Sequence changes in a nanobody against a rhodanese domain-containing protein

Target, a rhodanese domain-containing protein from Eubacterium: MSRELKNIEPDELEALLEKNDGNTVLLDIRDKMEIHNEFEDQECVVNIPLKLLPSQLEMLTPFKDKTIVLVCRSGMRASRAQKLLEQEGFTDLRVLRGGVTFWEKYKNS

Starting nanobody, numbered sequentially along the chain: QVQLQESGGGLVQAGGSLRLSCAAAGRLSSKYNMGWFRQAPGKEREFVGTMFHPFGFPYYADSVKGRFIISRDNAKNTVYLQMNSLKPEDTAVYYCAAGKRYSPDEEAYDYWGQGTQVTVSS

Modelled complex:
Amino acid sequence: MSRELKNIEPDELEALLEKNDGNTVLLDIRDKMEIHNEFEDQECVVNIPLKLLPSQLEMLTPFKDKTIVLVCRSGMRASRAQKLLEQEGFTDLRVLRGGVTFWEKYKNS
Amino acid sequence: QVQLQESGGGLVQAGGSLRLSCAAAGRLSSKYNMGWFRQAPGKEREFVGTMFHPFGFPYYADSVKGRFIISRDNAKNTVYLQMNSLKPEDTAVYYCAAGKRYSPDEEAYDYWGQGTQVTVSS
């Protein structure tokens, strides 16, 4: 894995999700109260708040060979989650640039 | 409107087995993660296990790992909870739930059944 943190743009995420090939998982690391159905049409959404991620890592074990797209409100928490998961052996981790904020603007444009 | 209905509860002796069923109306088995929760008298409802919809990956609470098995029959829109090696502390009302996010948190589940009573006698 490259030392550079890998990002994904909203249009790239949309294309990835449209493939629907079973290889992409959205990991939403926001707290429960922040979530407002932004990905309600997606089947592969996992929600683990960043602060609980270390204690709930076992839930992600089946996805170690998947592309995991990390999502938060603006992208900053997702970068912290990416570093944690790299240390745990996850190898294809991408941060949605601008988080849900940019995603919603993209979907509404 | 999506509806969930549990069945299969009852009285069983410790060490015994019981299988719960959750019949889902509508499109639940094709679009939702299916989970099981339980509530013992005087206690808060607690997570039992859930199944990740796209791939059928189960995740279980520590208290039931190795004893409980979640399975799904998509043709029948039904999810099962096989409960083996039952203990008196498994006595509770068991709820089936459906949600779009894969999570042990009950707030991730939008639809809930009415519950079915499981009683494990010593």

All structures and binding outcomes below are computed predictions, not measurements.

Trial 1. Pro54Ala+Tyr59Asn alters the binder's CDR2, where Pro54 rests against target Glu43 and Cys44, and Tyr59 against target Glu58 and Met59. The variant shows a predicted loss in affinity, and the starting design remains the parent, the design on which the next change is made. The model cannot place the variant reliably. Losing either the rigid proline or the broad tyrosine ring may be responsible.

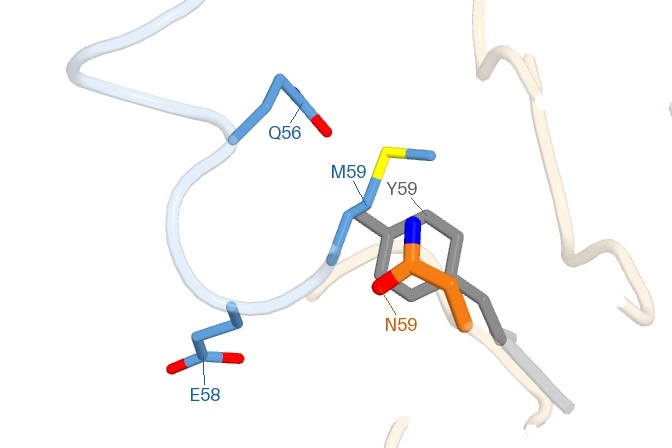
Tyr59Asn is shown with the old side chain in gray, the new one in orange, and target Gln56, Glu58 and Met59 in blue. Here and below, any dashes link polar atoms that lie close in one sampled model; the discussion ignores those that don't recur across predictions.

Trial 2. Phe52Trp+Tyr59Arg enlarges the CDR2 ring that touches target Cys44 and Phe63, and puts a positive charge in place of the ring beside target Glu58 and Met59. Once these changes are made, the predicted interaction is weakened. No dependable pose emerges. Tryptophan may be too bulky, or arginine may be a poor substitute for aromatic packing despite the nearby glutamate.

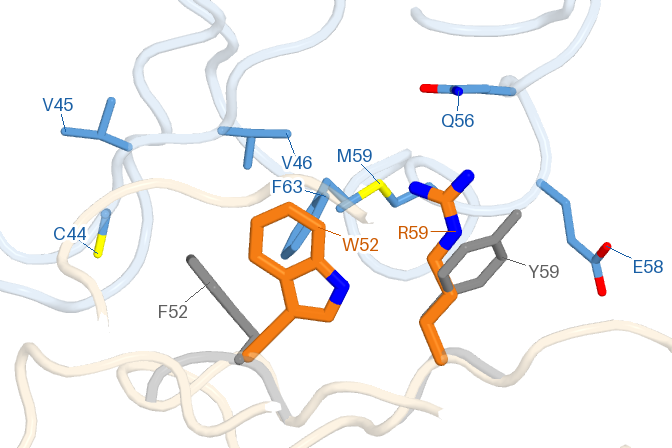
Phe52Trp+Tyr59Arg is laid onto the parent's pose, near target Cys44, Glu58, Met59 and Phe63.

Trial 3. Ser103Thr+Ala108Leu enlarges two CDR3 residues: Ser103 only grazes target Asn47 and Met59, and Ala108 has no lasting contact. When introduced into the binder, the pair greatly improves predicted binding, and the variant becomes the parent. Thr103 hydrogen-bonds to the backbone of target Asn47, while Leu108 lies against target Lys32, Ile35 and Asn47. Binder Arg101 gains a salt bridge to target Asp28 and a hydrogen bond to the target Glu38 backbone, although it also nears the like-charged target Arg30. Binder Asp105 loses its salt bridge to target Lys32. Added packing and hydrogen bonding probably seat the loop better, but neither change can be credited alone.

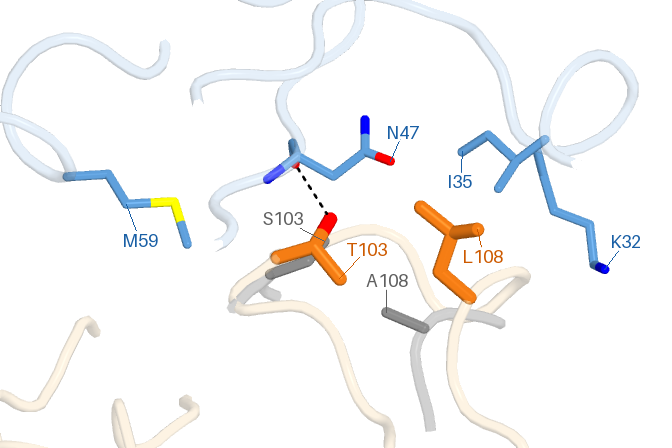
Ser103Thr+Ala108Leu is shown with target Lys32, Ile35, Asn47 and Met59.

Trial 4. His53Arg replaces a CDR2 histidine that leans on target Glu43. Following this change, the complex shows impaired binding in the prediction, so the parent is kept. Arg53 retains the contact and adds a salt bridge to the same glutamate. These apparently favorable contacts do not explain the loss.

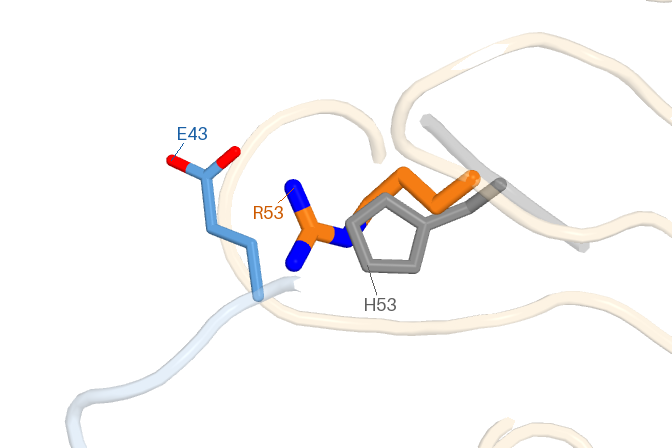
His53Arg is shown beside target Glu43.

Trial 5. Pro54Ser+Tyr59Asn+Lys100Trp+Arg101Val spans CDR2 and CDR3. In the parent, Pro54 touches target Glu43, Tyr59 meets target Gln56, Glu58 and Met59, and Lys100 brushes target Glu40. Arg101 engages target Asp28, Ile35, Glu38, Val45 and Asn47. If tested, the variant is expected to come out behind the parent. Its pose shifts: Ser54 and Asn59 bond to the target backbone at Glu43 and Met59, respectively, Trp100 meets target Ile35 and Asn47, and Val101 meets target Lys32, Asn47 and Pro49. These contacts apparently do not repay the loss of the Arg101 salt bridge and of hydrogen bonds from binder Tyr102 and Thr103 to the target strand.

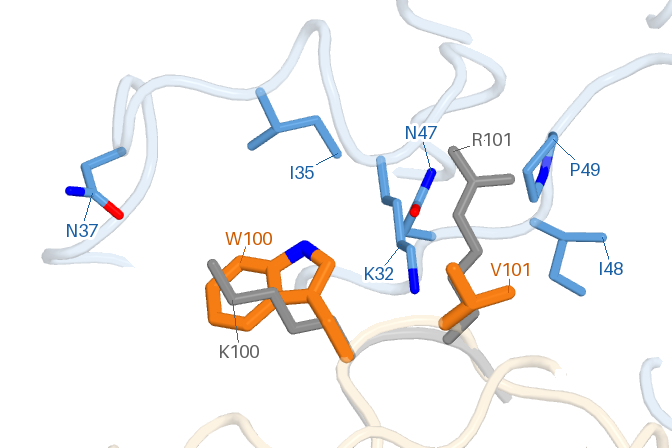
Lys100Trp+Arg101Val is shown with the parent laid onto the new pose, near target Lys32, Ile35, Asn47 and Pro49.

Trial 6. Phe52Ile+Tyr59Arg removes two CDR2 rings, the first contacting target Cys44 and Phe63 and the second target Gln56, Glu58 and Met59. Assessed against the target, the variant shows a large loss in predicted affinity. Its placement is uncertain, but the result suggests that at least one ring is needed to cover the nonpolar surface around target Met59 and Phe63.

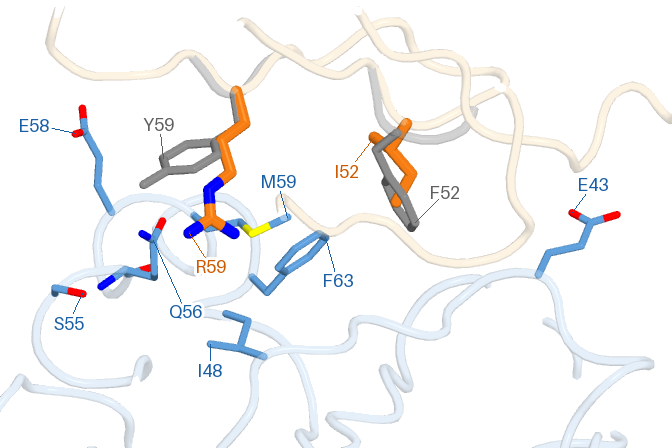
Phe52Ile+Tyr59Arg is laid onto the parent's pose, near target Glu43, Glu58, Met59 and Phe63.

Trial 7. Pro104Ala replaces a CDR3 proline that sits against target Met59. Once it is made, the modeled interaction is strengthened, and the change is carried forward. Ala104 only skims target Gln56 and Met59. Binder His53 loses contact with target Glu43, and binder Arg101 loses its hydrogen bond to target Asn47. The contacts do not account for the gain; freeing the backbone from proline's constraint may let the loop settle better.

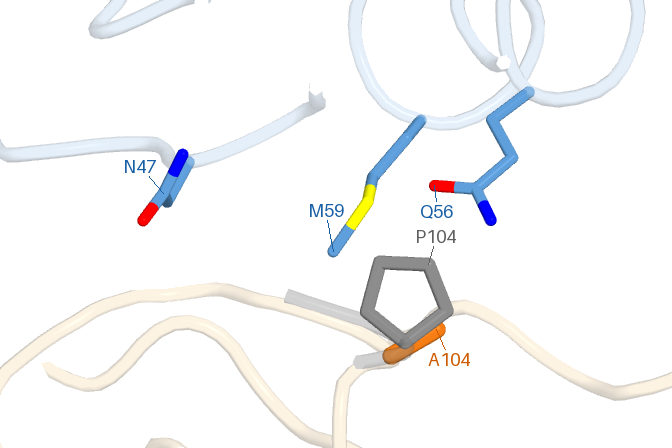
Pro104Ala is shown with target Asn47, Gln56 and Met59.

Trial 8. Pro54Lys+Phe57Ser+Arg101Asn+Tyr102Arg alters CDR2 and CDR3. Pro54 touches target Glu43 and Cys44, Phe57 covers target Pro62 and Phe63, and Arg101 pairs with target Asp28. Tyr102 makes backbone-to-backbone hydrogen bonds with target Val45 and Asn47 while nestling against target Val46, Met59 and Phe63. Introduced together, the changes severely impair predicted binding. No credible pose is found, plausibly because two aromatic rings and a salt bridge disappear at once.

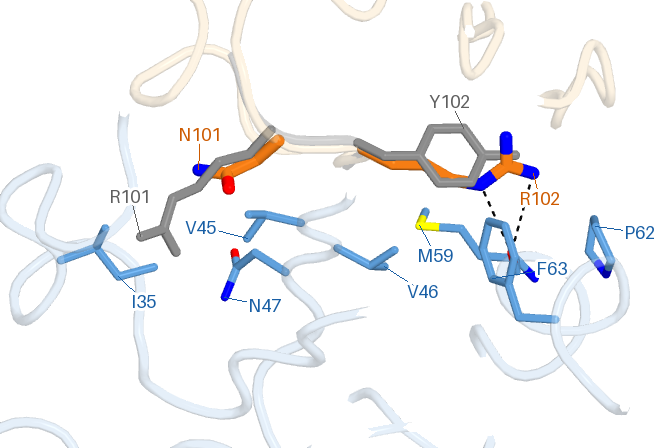
Arg101Asn+Tyr102Arg is shown with target Ile35, Val45, Val46, Asn47, Met59 and Phe63.

Trial 9. Leu28Ser+Phe57Tyr changes a CDR1 residue without persistent target contact and adds a hydroxyl to the CDR2 ring over target Pro62 and Phe63. Following these changes, predicted binding is essentially unchanged, and the parent is kept. Ser28 stays out of the interface and Tyr57 covers the same residues, suggesting that either ring serves. Binder Lys31 loses contact with target Glu43, and binder Lys100 its salt bridge to target Glu40, at no evident net cost.

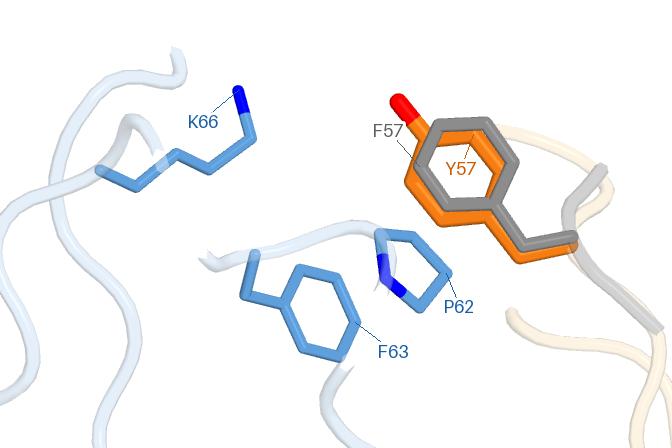
Phe57Tyr is shown with target Pro62, Phe63 and Lys66.

Trial 10. Arg101Tyr replaces the CDR3 arginine that forms a salt bridge with target Asp28, bonds to the target Glu38 backbone and runs along target Ile35, Val45 and Asn47. If tested, it is predicted to fall far behind the parent. Tyr101 keeps much of the packing and hydrogen-bonds to target Asp28, but the salt bridge and backbone bond are gone, as is the bridge from binder Lys100 to target Glu40. This site probably needs arginine's charge and hydrogen-bond donors as well as its bulk.

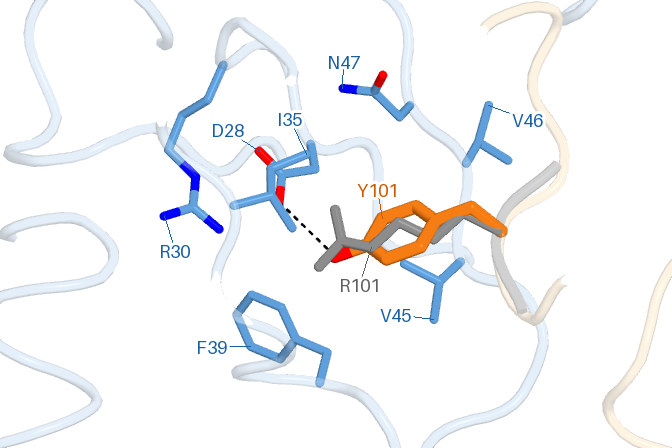
Arg101Tyr is shown among target Asp28, Arg30, Ile35, Val45 and Asn47.

Trial 11. Tyr59Asn+Arg101Asn puts short amides in place of the ring against target Glu58 and Met59 and the arginine reaching target Asp28. The variant shows a large computed loss in affinity. Its binding geometry is unresolved. Asparagine likely offers too little surface at binder position 59 and lacks the reach and charge needed at 101, although the effects cannot be separated here.

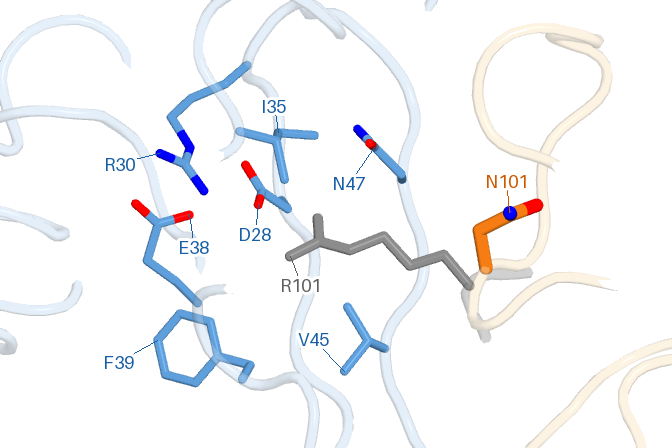
Arg101Asn is laid onto the parent's pose, near target Asp28, Ile35, Glu38 and Asn47.

Trial 12. Lys31Arg+Leu108Gly changes a CDR1 lysine that touches target Asp41 and Glu43 and bonds to the former's backbone, along with the CDR3 leucine against target Lys32, Ile35 and Asn47. Once both changes are made, the predicted interaction is badly undermined. Arg31 forms a salt bridge with target Glu43, but Gly108 makes no stable contact and binder Lys100 loses its bridge to target Glu40. Lost leucine packing and a looser loop may outweigh the new charge pair.

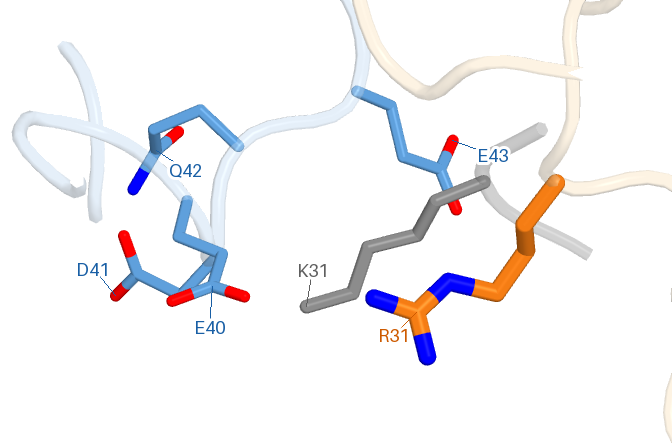
Lys31Arg is shown with target Glu40, Asp41, Gln42 and Glu43.

Trial 13. Phe52Pro+Leu108Tyr replaces the ring against target Cys44 and Phe63 and the leucine against target Lys32, Ile35 and Asn47. When introduced, the pair strongly impairs modeled binding. Tyr108 keeps the leucine's partners and adds hydrogen bonds to target Asn47 and the target Lys32 backbone. Pro52, however, scarcely reaches target Phe63, which also loses contact with binder Phe57. Disrupted CDR2 packing is a plausible cause, though a cost from Tyr108 cannot be excluded.

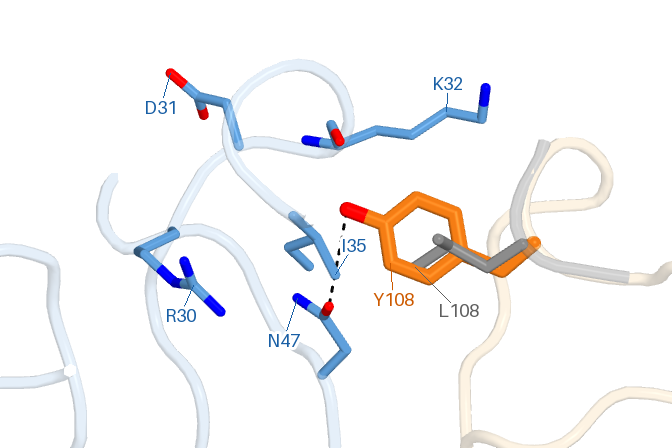
Leu108Tyr is shown with target Lys32, Ile35 and Asn47.

Trial 14. Tyr59Asp substitutes a short acid for the CDR2 ring lying on target Glu58 and Met59. Following this change, the complex shows much weaker predicted binding, and the binder cannot be positioned with confidence. Loss of ring packing would fit every replacement tried so far at this position, and aspartate may additionally repel target Glu58.

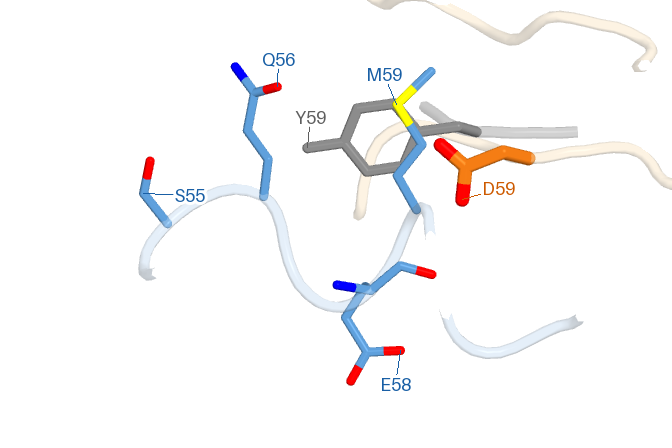
Tyr59Asp is shown with target Ser55, Gln56, Glu58 and Met59.

Trial 15. His53Arg+Phe55Gly+Phe57Tyr+Glu107Asp combines three CDR2 changes with one in CDR3. In this parent, His53 has no consistent contact, Phe55 touches target Gly22, Phe57 covers target Pro62 and Phe63, and Glu107 touches target Lys32. If tested, the variant is expected to come out ahead, and it becomes the parent. Arg53 forms a salt bridge with target Glu43, Gly55 has no regular partner, and Tyr57 and Asp107 keep their predecessors' contacts. Binder Arg101 regains its hydrogen bond to target Asn47, while binder Lys31 leaves target Glu43. No single change can be credited. His53Arg made the same bridge yet lost ground in trial 4, so either its value depends on context or the other changes outweigh it.

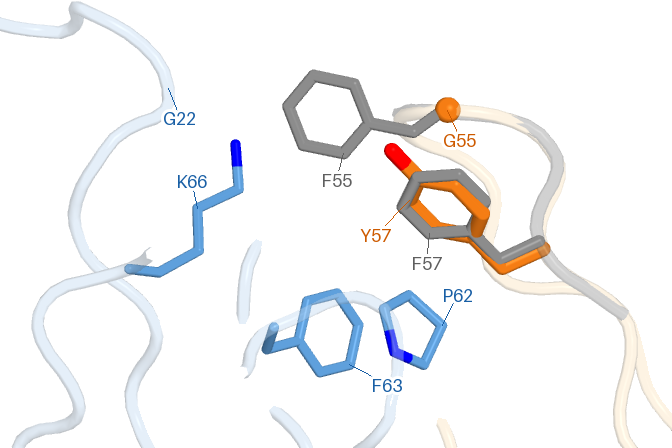
Phe55Gly+Phe57Tyr is shown with target Gly22, Pro62, Phe63 and Lys66.

Trial 16. Tyr57Met+Arg101Ser+Tyr102Val+Leu108Arg replaces the ring over target Pro62 and Phe63, the arginine paired with target Asp28, the ring against target Val46, Met59 and Phe63, and the leucine on target Ile35 and Asn47. The variant shows a large predicted loss in affinity and yields no trustworthy pose. The likely cause is the combined loss of packing and a salt bridge; Arg108 may also be repelled by target Lys32.

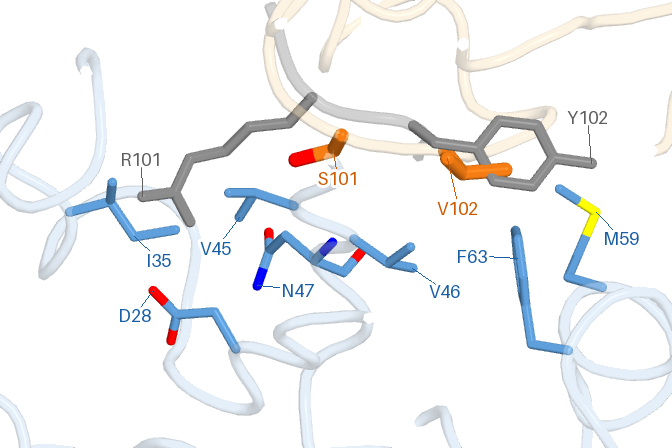
Arg101Ser+Tyr102Val is shown with target Asp28, Val45, Val46, Asn47, Met59 and Phe63.

Trial 17. Tyr59Leu+Lys100Tyr changes the CDR2 ring on target Glu58 and Met59 and the CDR3 lysine that forms a salt bridge with target Glu40. Once these changes are made, the computed interaction is greatly weakened, and the parent is kept. Leu59 contacts only target Met59, and Tyr100 merely brushes target Glu40, Gln42 and Val45. Binder Arg101 and Thr103 lose their hydrogen bonds to target Asn47, and binder Tyr102 parts from target Phe63, suggesting that the disturbance spreads into the center of the interface.

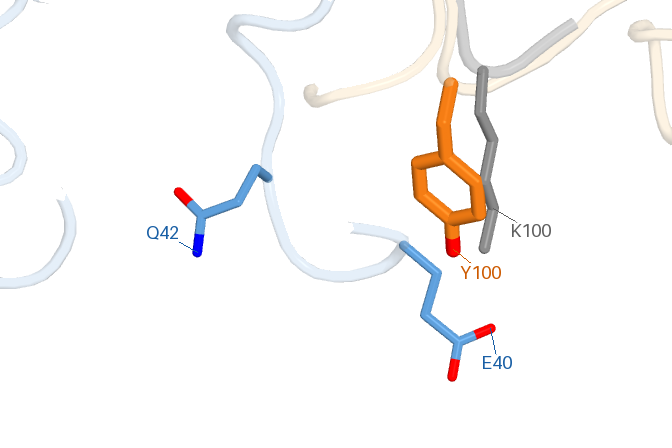
Lys100Tyr is shown with target Glu40 and Gln42.

The best design overall comes from trial 15. It carries His53Arg+Phe55Gly+Phe57Tyr+Ser103Thr+Pro104Ala+Glu107Asp+Ala108Leu, has a confidently modeled interface, and is predicted to bind far better than the starting nanobody.

Final sequence: QVQLQESGGGLVQAGGSLRLSCAAAGRLSSKYNMGWFRQAPGKEREFVGTMFRPGGYPYYADSVKGRFIISRDNAKNTVYLQMNSLKPEDTAVYYCAAGKRYTADEDLYDYWGQGTQVTVSS

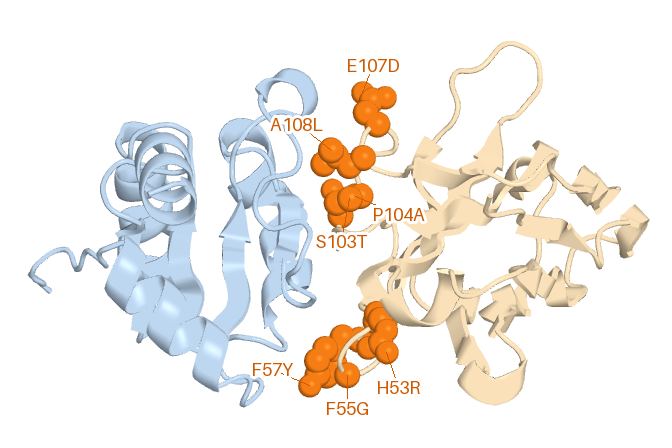
The final complex is shown with the target in pale blue, the binder in pale orange, and side chains that differ from the start as orange spheres.

The predictions favor a binder whose CDR3 lies along the target strand from Val45 to Asn47. Binder Tyr102 pairs with that backbone and sets its ring against target Val46, Met59 and Phe63, while the long, positive Arg101 reaches target Asp28. Threonine at binder position 103 and leucine at 108 are favored as a pair, adding a hydrogen bond and packing around target Ile35 and Asn47. Alanine is preferred to proline at 104, and lysine at 100 complements target Glu40.

In CDR2, the predictions favor aromatic rings over the target's Met59, Pro62 and Phe63 surface: phenylalanine at 52, tyrosine at 59, and either at 57. Of these three positions, only 59 is changed in isolation. The ring at binder position 55 appears dispensable in the final combination. The predictions argue against neutral replacements for binder Arg101, an acid beside target Glu58, and stripping side-chain packing from binder positions 52, 59, 102 or 108. They also caution against trading that packing for an extra salt bridge or hydrogen bond.